Scientist: The target is Tae4, a type VI secretion system amidase effector from Nitrosospira multiformis: MRFQTAHALRLLRLKEFLAGGWVGLPETIWGIRSRSEKFIEEDIDIMTTSFKQLWDVYPTEDRSQFFTNLGGGWPALISNEKYKNTCALRLSVALQRVGMNVPPELAAKDGNLRDGKGNFVIVKVTSAKALLTKYFGDYNWGTSKQIGTNLDTGLLPAWTAIMLYTVLPPADATGHVDLWNKNTCRVNCHESFARDATSVELWKLD

The starting binder is a 114-residue nanobody: QVQLVESGGGLVQVGGSLRLSCVVSGSGVSLDRLGWYRQAPGKRREMVADITDTLTLAYAGSVKGRFTISRDNAKKTSYLQMNNVKPEDTGVYYCRLLSSGDYWGQGTQVTVSS

A model of the two together, with the target as the first chain:
Amino acid sequence: MRFQTAHALRLLRLKEFLAGGWVGLPETIWGIRSRSEKFIEEDIDIMTTSFKQLWDVYPTEDRSQFFTNLGGGWPALISNEKYKNTCALRLSVALQRVGMNVPPELAAKDGNLRDGKGNFVIVKVTSAKALLTKYFGDYNWGTSKQIGTNLDTGLLPAWTAIMLYTVLPPADATGHVDLWNKNTCRVNCHESFARDATSVELWKLD
Amino acid sequence: QVQLVESGGGLVQVGGSLRLSCVVSGSGVSLDRLGWYRQAPGKRREMVADITDTLTLAYAGSVKGRFTISRDNAKKTSYLQMNNVKPEDTGVYYCRLLSSGDYWGQGTQVTVSS
Repeated sequence: MRFQTAHALRLLRLKEFLAGGWVGLPETIWGIRSRSEKFIEEDIDIMTTSFKQLWDVYPTEDRSQFFTNLGGGWPALISNEKYKNTCALRLSVALQRVGMNVPPELAAKDGNLRDGKGNFVIVKVTSAKALLTKYFGDYNWGTSKQIGTNLDTGLLPAWTAIMLYTVLPPADATGHVDLWNKNTCRVNCHESFARDATSVELWKLD
Repeated sequence: QVQLVESGGGLVQVGGSLRLSCVVSGSGVSLDRLGWYRQAPGKRREMVADITDTLTLAYAGSVKGRFTISRDNAKKTSYLQMNNVKPEDTGVYYCRLLSSGDYWGQGTQVTVSS
């Protein structure tokens, strides 16, 4: 039973359409797909992406090149310390590339930030968690440390997933989000993960 | 040989409670990581909860705060306390032991009805 195969093909085409890579056949594409999209949506009843699709479009370039590629006001922010942590931004860009846009209400809570094409993006890990919950629902595996202990990162499932961890306190502490490929991150797990994380959550992707 | 036997499944009303038990029998196996998984018809088997021999707990987000896993090492038993059950909790619940080997029970049906 391979519901993900039909869903993945639809999401791939939608991603190319939403990313502005389509060749100017919008009415024909939407018209032809309206009946089949209704059937496919009724059969699958969820919007999803595969791990490979998300992995392939995940921004991995260094910060300077990433901000340059984003366009708009982002190249001017390459040296701005406020935007030093790029993990939520990379996640939102990757999700947009597979057709999972930032909702306006979430964007408003994150400062209404946009890329050079006018797409909403996010920069806070708390916003990344809200975005993941919107598109993927509840996490599939999560653990929290007891006060005064460290998390044992060896306990993480060997899954293909989106991993999000939080760091509390101090007040300016944040967290991290990345793709998880069984034992490594797409961009960077950071060495402080085992020491500083107070919780870890995984959204399993096929 | 190692065997895992689940019990406690059955019919439960929405908002109700149910307690599942899993007894591990057999010698020569450590109880490193005990877990509960579930499978609804037409869906993949999914993790529900697990507990290590050092009592580190993990849960699926969909059950966090409603379900509690525990273990009694003297009885070689894990428990899943299911509170405030919802229709989406319906499925076959499998006990798992992950140690030097990966062992599964045969499952016990839980059906949540209104």

Where do they meet?

Colleague: The site centres on the target strand from N140 to S144 and on L155 in a nearby helix. Binder L57, Y59 and G61 make backbone hydrogen bonds to target T143, G142 and Y139. Binder M47 and A58 rest against target W141, while binder R33, T52 and T56 gather around target L155. Binder R44 forms a salt bridge with target D206.

These structures and all the effects are computed predictions, with no lab measurement behind them. Numbering runs sequentially along each chain and follows no antibody scheme.

Scientist: What happens with L55G and T56I in the binder's CDR2?

Colleague: L55 has no steady target contact, and T56 lies against target L155. Predicted binding is improved, and this variant becomes the baseline. I56 keeps the contact with L155, while G55 has no steady partner. Binder K64 gains a hydrogen bond to target S144, and binder R33 and T52 stop packing against L155. Isoleucine may suit that leucine better than polar threonine does, and glycine may ease the loop's turn, but neither can be credited alone.

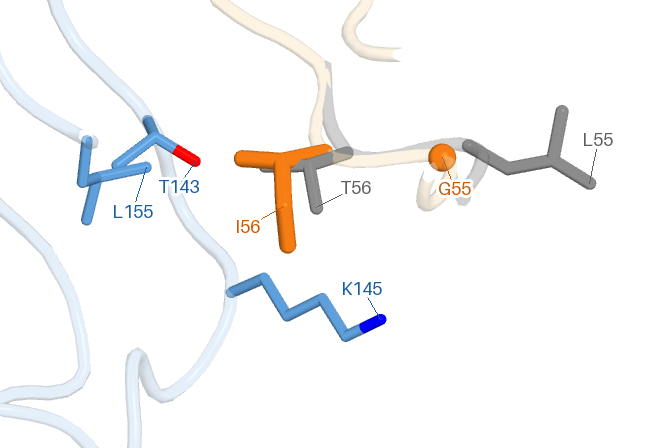
T56I and L55G are shown with target T143, K145 and L155, with old side chains gray, new ones orange and target residues blue. Only one of the repeated predictions is pictured each time, with dashes for its possible hydrogen bonds; some don't hold up in repeat predictions, and the text doesn't count them.

Scientist: How about I56Y with Y59W?

Colleague: I56 touches target L155, and Y59 pairs its backbone with that of target G142. Predicted binding is reduced, so the baseline stays. Y56 contacts target D152 and L155 and hydrogen bonds to the backbone of N150. W59 keeps the backbone pairing, lies against target Y139, G142 and T143, and hydrogen bonds to Y139. However, binder M47 leaves target W159, and binder D50 and K64 lose their hydrogen bonds to target W141 and S144. The larger rings may gain local contacts by shifting the rest of the interface.

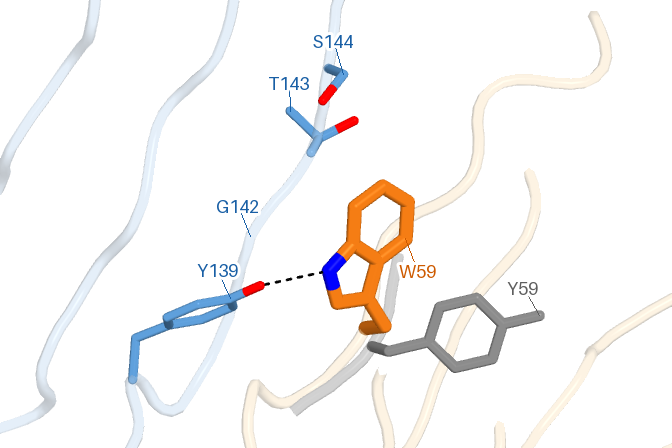
Y59W is shown with target Y139, G142, T143 and S144.

Scientist: What do L57Q and A58T do?

Colleague: L57 has the backbone hydrogen bond to target T143, and A58 sits against target W141. Predicted binding is greatly reduced, and neither substitution is kept. The variant has no reliable placement on the target, so its contacts are unknown. Threonine may crowd the tryptophan, though glutamine could also contribute.

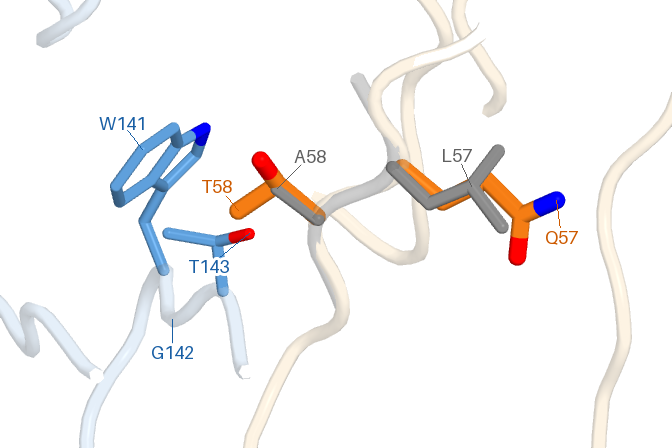
A58T and L57Q are overlaid on the baseline pose with target W141, G142 and T143.

Scientist: And D50S on its own?

Colleague: D50, in CDR2, hydrogen bonds to target W141. With serine, predicted binding is sharply reduced, so aspartate stays. No trustworthy complex emerges. Serine is shorter and uncharged, and probably cannot replace the carboxylate as a partner for the tryptophan.

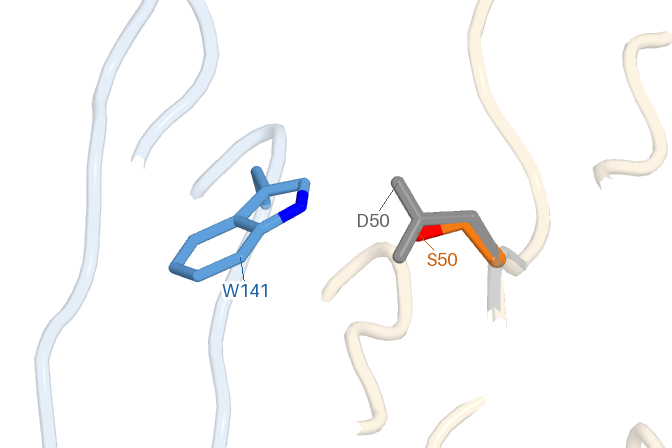
D50S is overlaid on the baseline pose with target W141.

Scientist: What about L57V?

Colleague: L57 holds target T143 through its backbone. Here predicted binding is improved, and V57 joins G55 and I56 in the baseline. The backbone bond remains, while binder K64 loses its bond to target S144, so the contacts don't explain the gain. Valine favors an extended backbone and may steady this stretch beside the target strand.

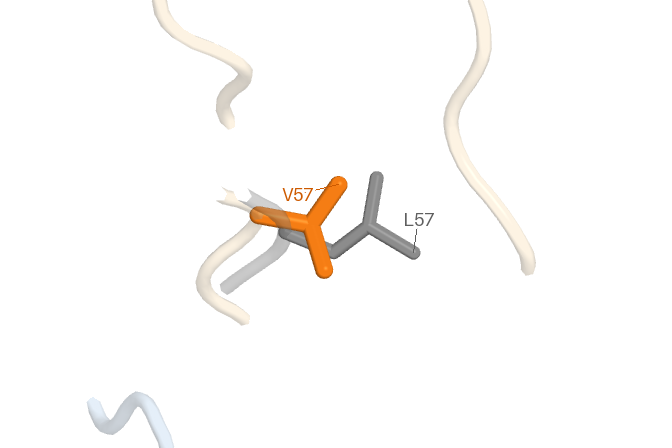
L57V is shown with no target residue close enough to be drawn.

Scientist: How does I56V with A58I fare?

Colleague: I56 leans on target L155, and A58 on target W141. The pair leaves predicted binding greatly reduced and is dropped. There is no dependable pose to inspect. Valine may offer the leucine less surface, while isoleucine may be too bulky beside the tryptophan.

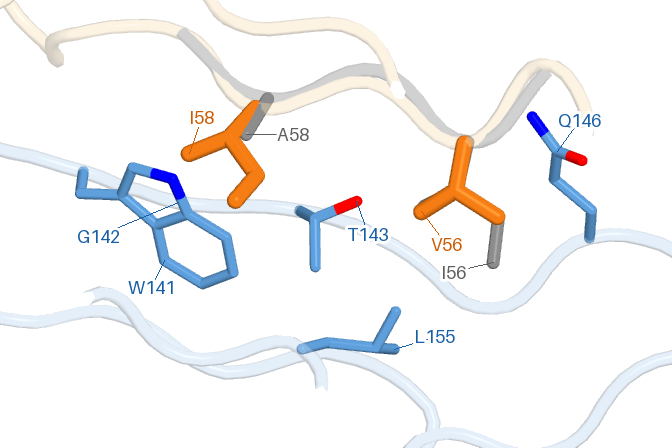
I56V and A58I are overlaid on the baseline pose with target W141, G142, T143, Q146 and L155.

Scientist: Suppose the substitutions are R33M and D50N?

Colleague: R33, in CDR1, hydrogen bonds to the backbone of target L155, and D50 bonds to target W141. Predicted binding is much reduced, and the baseline stands. The binder's position becomes uncertain. Methionine lacks arginine's hydrogen bond donors, and asparagine is generally a weaker acceptor than aspartate, so either bond could suffer.

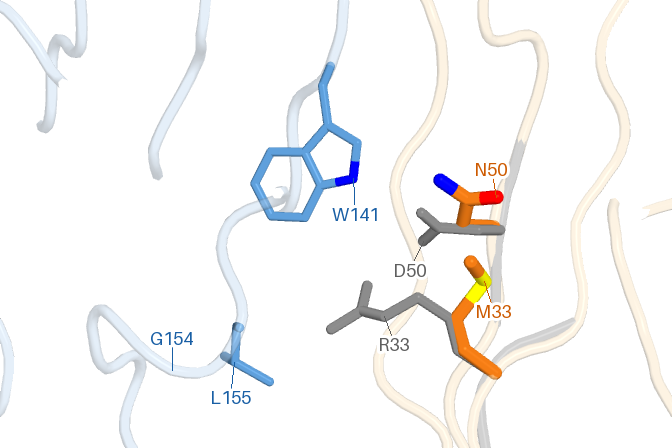
R33M and D50N are overlaid on the baseline pose with target W141, G154 and L155.

Scientist: What comes of I56L with A58T?

Colleague: The old side chains meet target L155 and W141, respectively. Predicted binding is strongly reduced, so both stay as they are. No clear pose results. A58T now appears in two poor variants with different partners, which casts suspicion on it without isolating it.

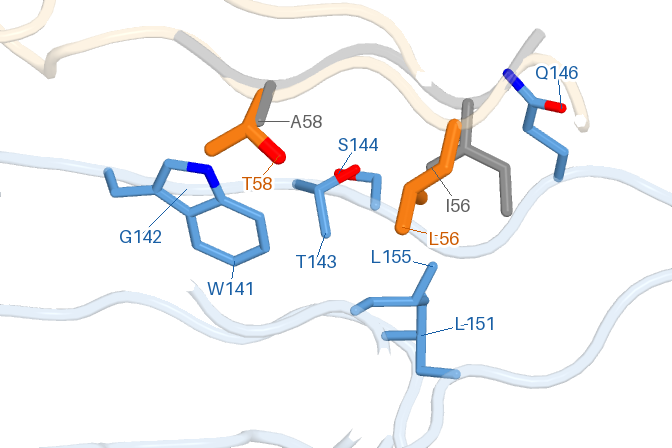
I56L and A58T are overlaid on the baseline pose with target residues including W141, L151 and L155.

Scientist: And G55T alone?

Colleague: In the baseline, G55 only grazes target Q146. Predicted binding is greatly reduced, and glycine is retained. The variant cannot be placed reliably, and so faint a contact hardly explains the loss. The loop may prefer a backbone shape that is easy for glycine and hard for threonine, which branches close to the backbone. The starting leucine may be a milder misfit.

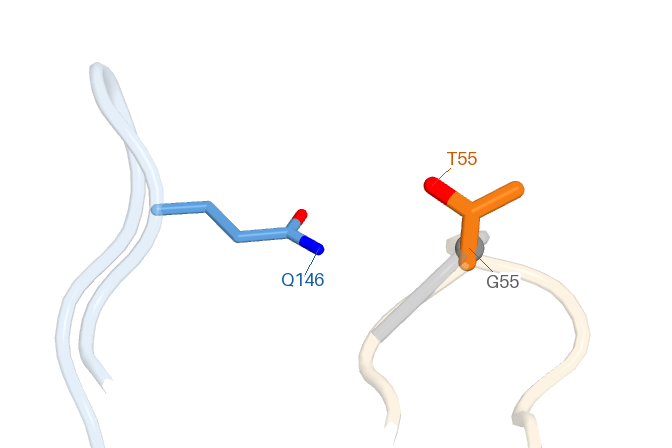
G55T is overlaid on the baseline pose with target Q146.

Scientist: What is the effect of V57F and A58R?

Colleague: V57 makes the backbone bond to target T143, and A58 touches target W141. This variant shows heavily reduced predicted binding and is set aside. Its contacts cannot be read with confidence. A long, charged arginine probably fits badly where a methyl group sits, and phenylalanine may give up valine's benefit.

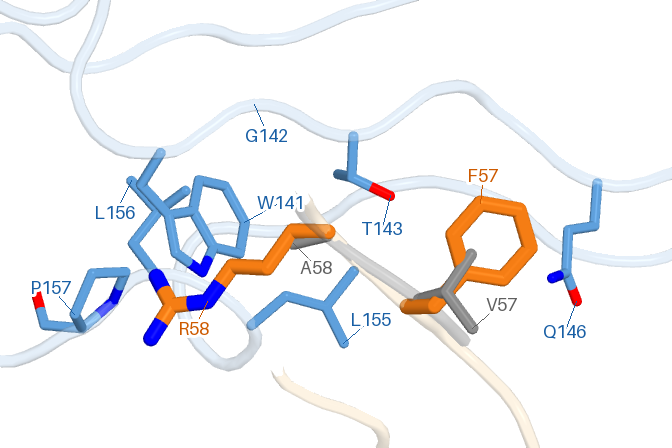
A58R and V57F are overlaid on the baseline pose with target residues including W141, T143, L155 and P157.

Scientist: How about R33P with G55A?

Colleague: R33 reaches the backbone of target L155, and G55 brushes target Q146. Predicted binding is reduced by a wide margin, leaving the baseline in place. No settled arrangement is predicted. Proline cannot make arginine's hydrogen bond and may distort CDR1, while alanine may restrict the CDR2 turn.

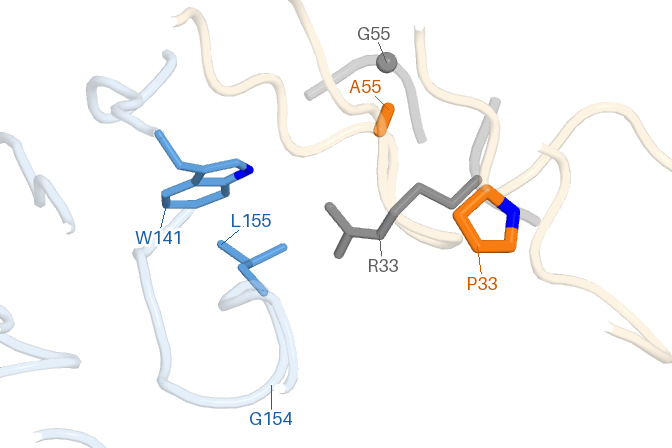
R33P and G55A are overlaid on the baseline pose with target W141, G154 and L155.

Scientist: What does A58K do by itself?

Colleague: A58 lies against target W141. With lysine there, predicted binding is greatly reduced, so alanine stays. The pose is unreliable, but this variant shows that a substitution at 58 alone is enough for a large loss. Lysine's charge may matter, though limited room would also account for the variants carrying threonine, isoleucine or arginine.

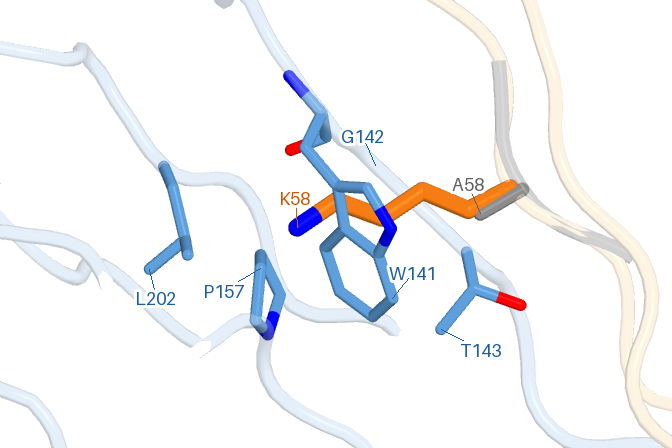
A58K is overlaid on the baseline pose with target W141, G142, T143, P157 and L202.

Scientist: And R33F together with A58V?

Colleague: R33 bonds to the backbone of target L155, and A58 contacts target W141. Predicted binding is sharply reduced, and neither is carried forward. The complex is too uncertain to describe. Phenylalanine's ring cannot donate that hydrogen bond, and even valine may overfill the space at 58.

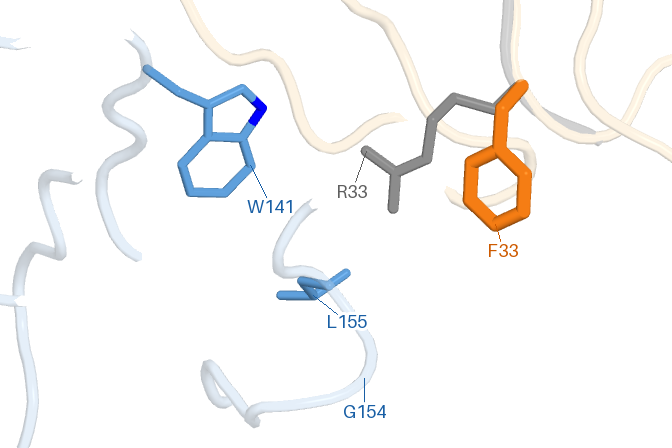
R33F is overlaid on the baseline pose with target W141, G154 and L155.

Scientist: What happens with R33A and I56V?

Colleague: Both old residues engage target L155, R33 by a hydrogen bond and I56 by nonpolar contact. The result is greatly reduced predicted binding, and the baseline holds. No convincing pose appears. Shortening both side chains may loosen the hold on that helix, but their shares cannot be separated.

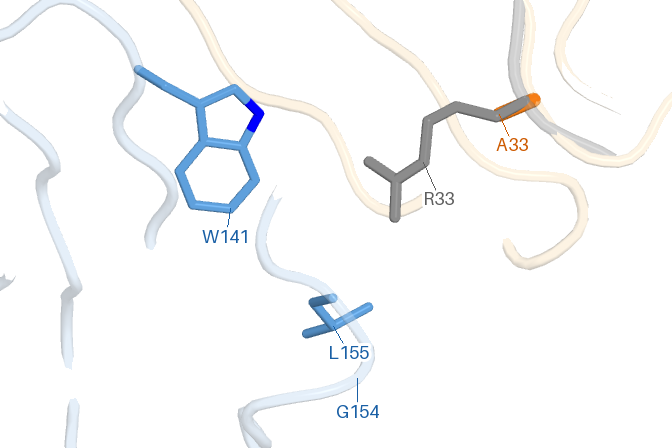
R33A is overlaid on the baseline pose with target W141, G154 and L155.

Scientist: How does D50R with A58V fare?

Colleague: D50 hydrogen bonds to target W141, and A58 rests against it. Predicted binding is strongly reduced, so the pair is not kept. The binder has no well-defined placement. Reversing the charge at 50 and adding bulk at both positions plausibly spoils the fit around the tryptophan.

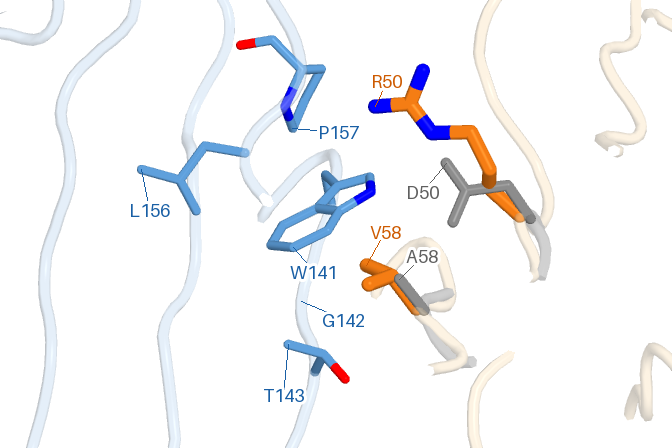
D50R and A58V are overlaid on the baseline pose with target W141, G142, T143, L156 and P157.

Scientist: Which design is best overall?

Colleague: It carries L55G, T56I and L57V. Its predicted binding is greatly improved over the start, and its interface is modelled with confidence. The sequence is: QVQLVESGGGLVQVGGSLRLSCVVSGSGVSLDRLGWYRQAPGKRREMVADITDTGIVAYAGSVKGRFTISRDNAKKTSYLQMNNVKPEDTGVYYCRLLSSGDYWGQGTQVTVSS

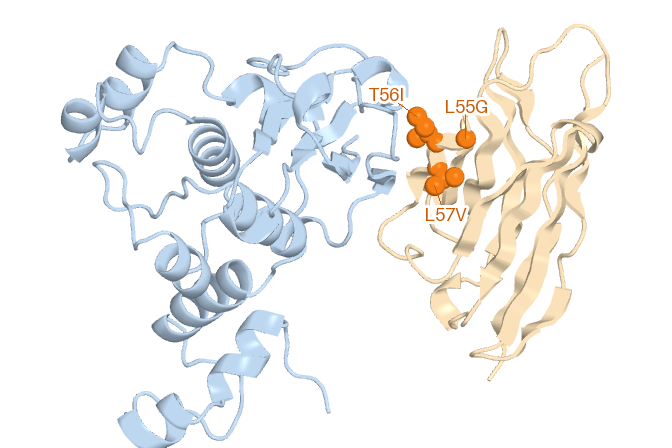
The whole final complex is shown with the target pale blue, the binder pale orange and the side chains that differ from the start as orange spheres.

Scientist: So what does this target want from a binder?

Colleague: The predictions favor a binder backbone that runs alongside target Y139 to T143, hydrogen bonding through positions 57, 59 and 61. Valine is preferred to leucine at 57, and glycine is favored at 55, probably both for backbone shape. Around target W141, they favor aspartate at binder position 50 and a small alanine at 58, each supported by a single substitution. At target L155, they favor nonpolar isoleucine at 56 and hydrogen-bonding arginine at 33, although that evidence comes only from paired substitutions. Binder M47, against target W141 and W159, and binder R44, paired with target D206, complete the interface but are untested.

The predictions argue against enlarging 58, giving up the carboxylate at 50 or putting threonine at 55. They also disfavor larger aromatic rings at 56 and 59 together, where new contacts come with the loss of existing ones.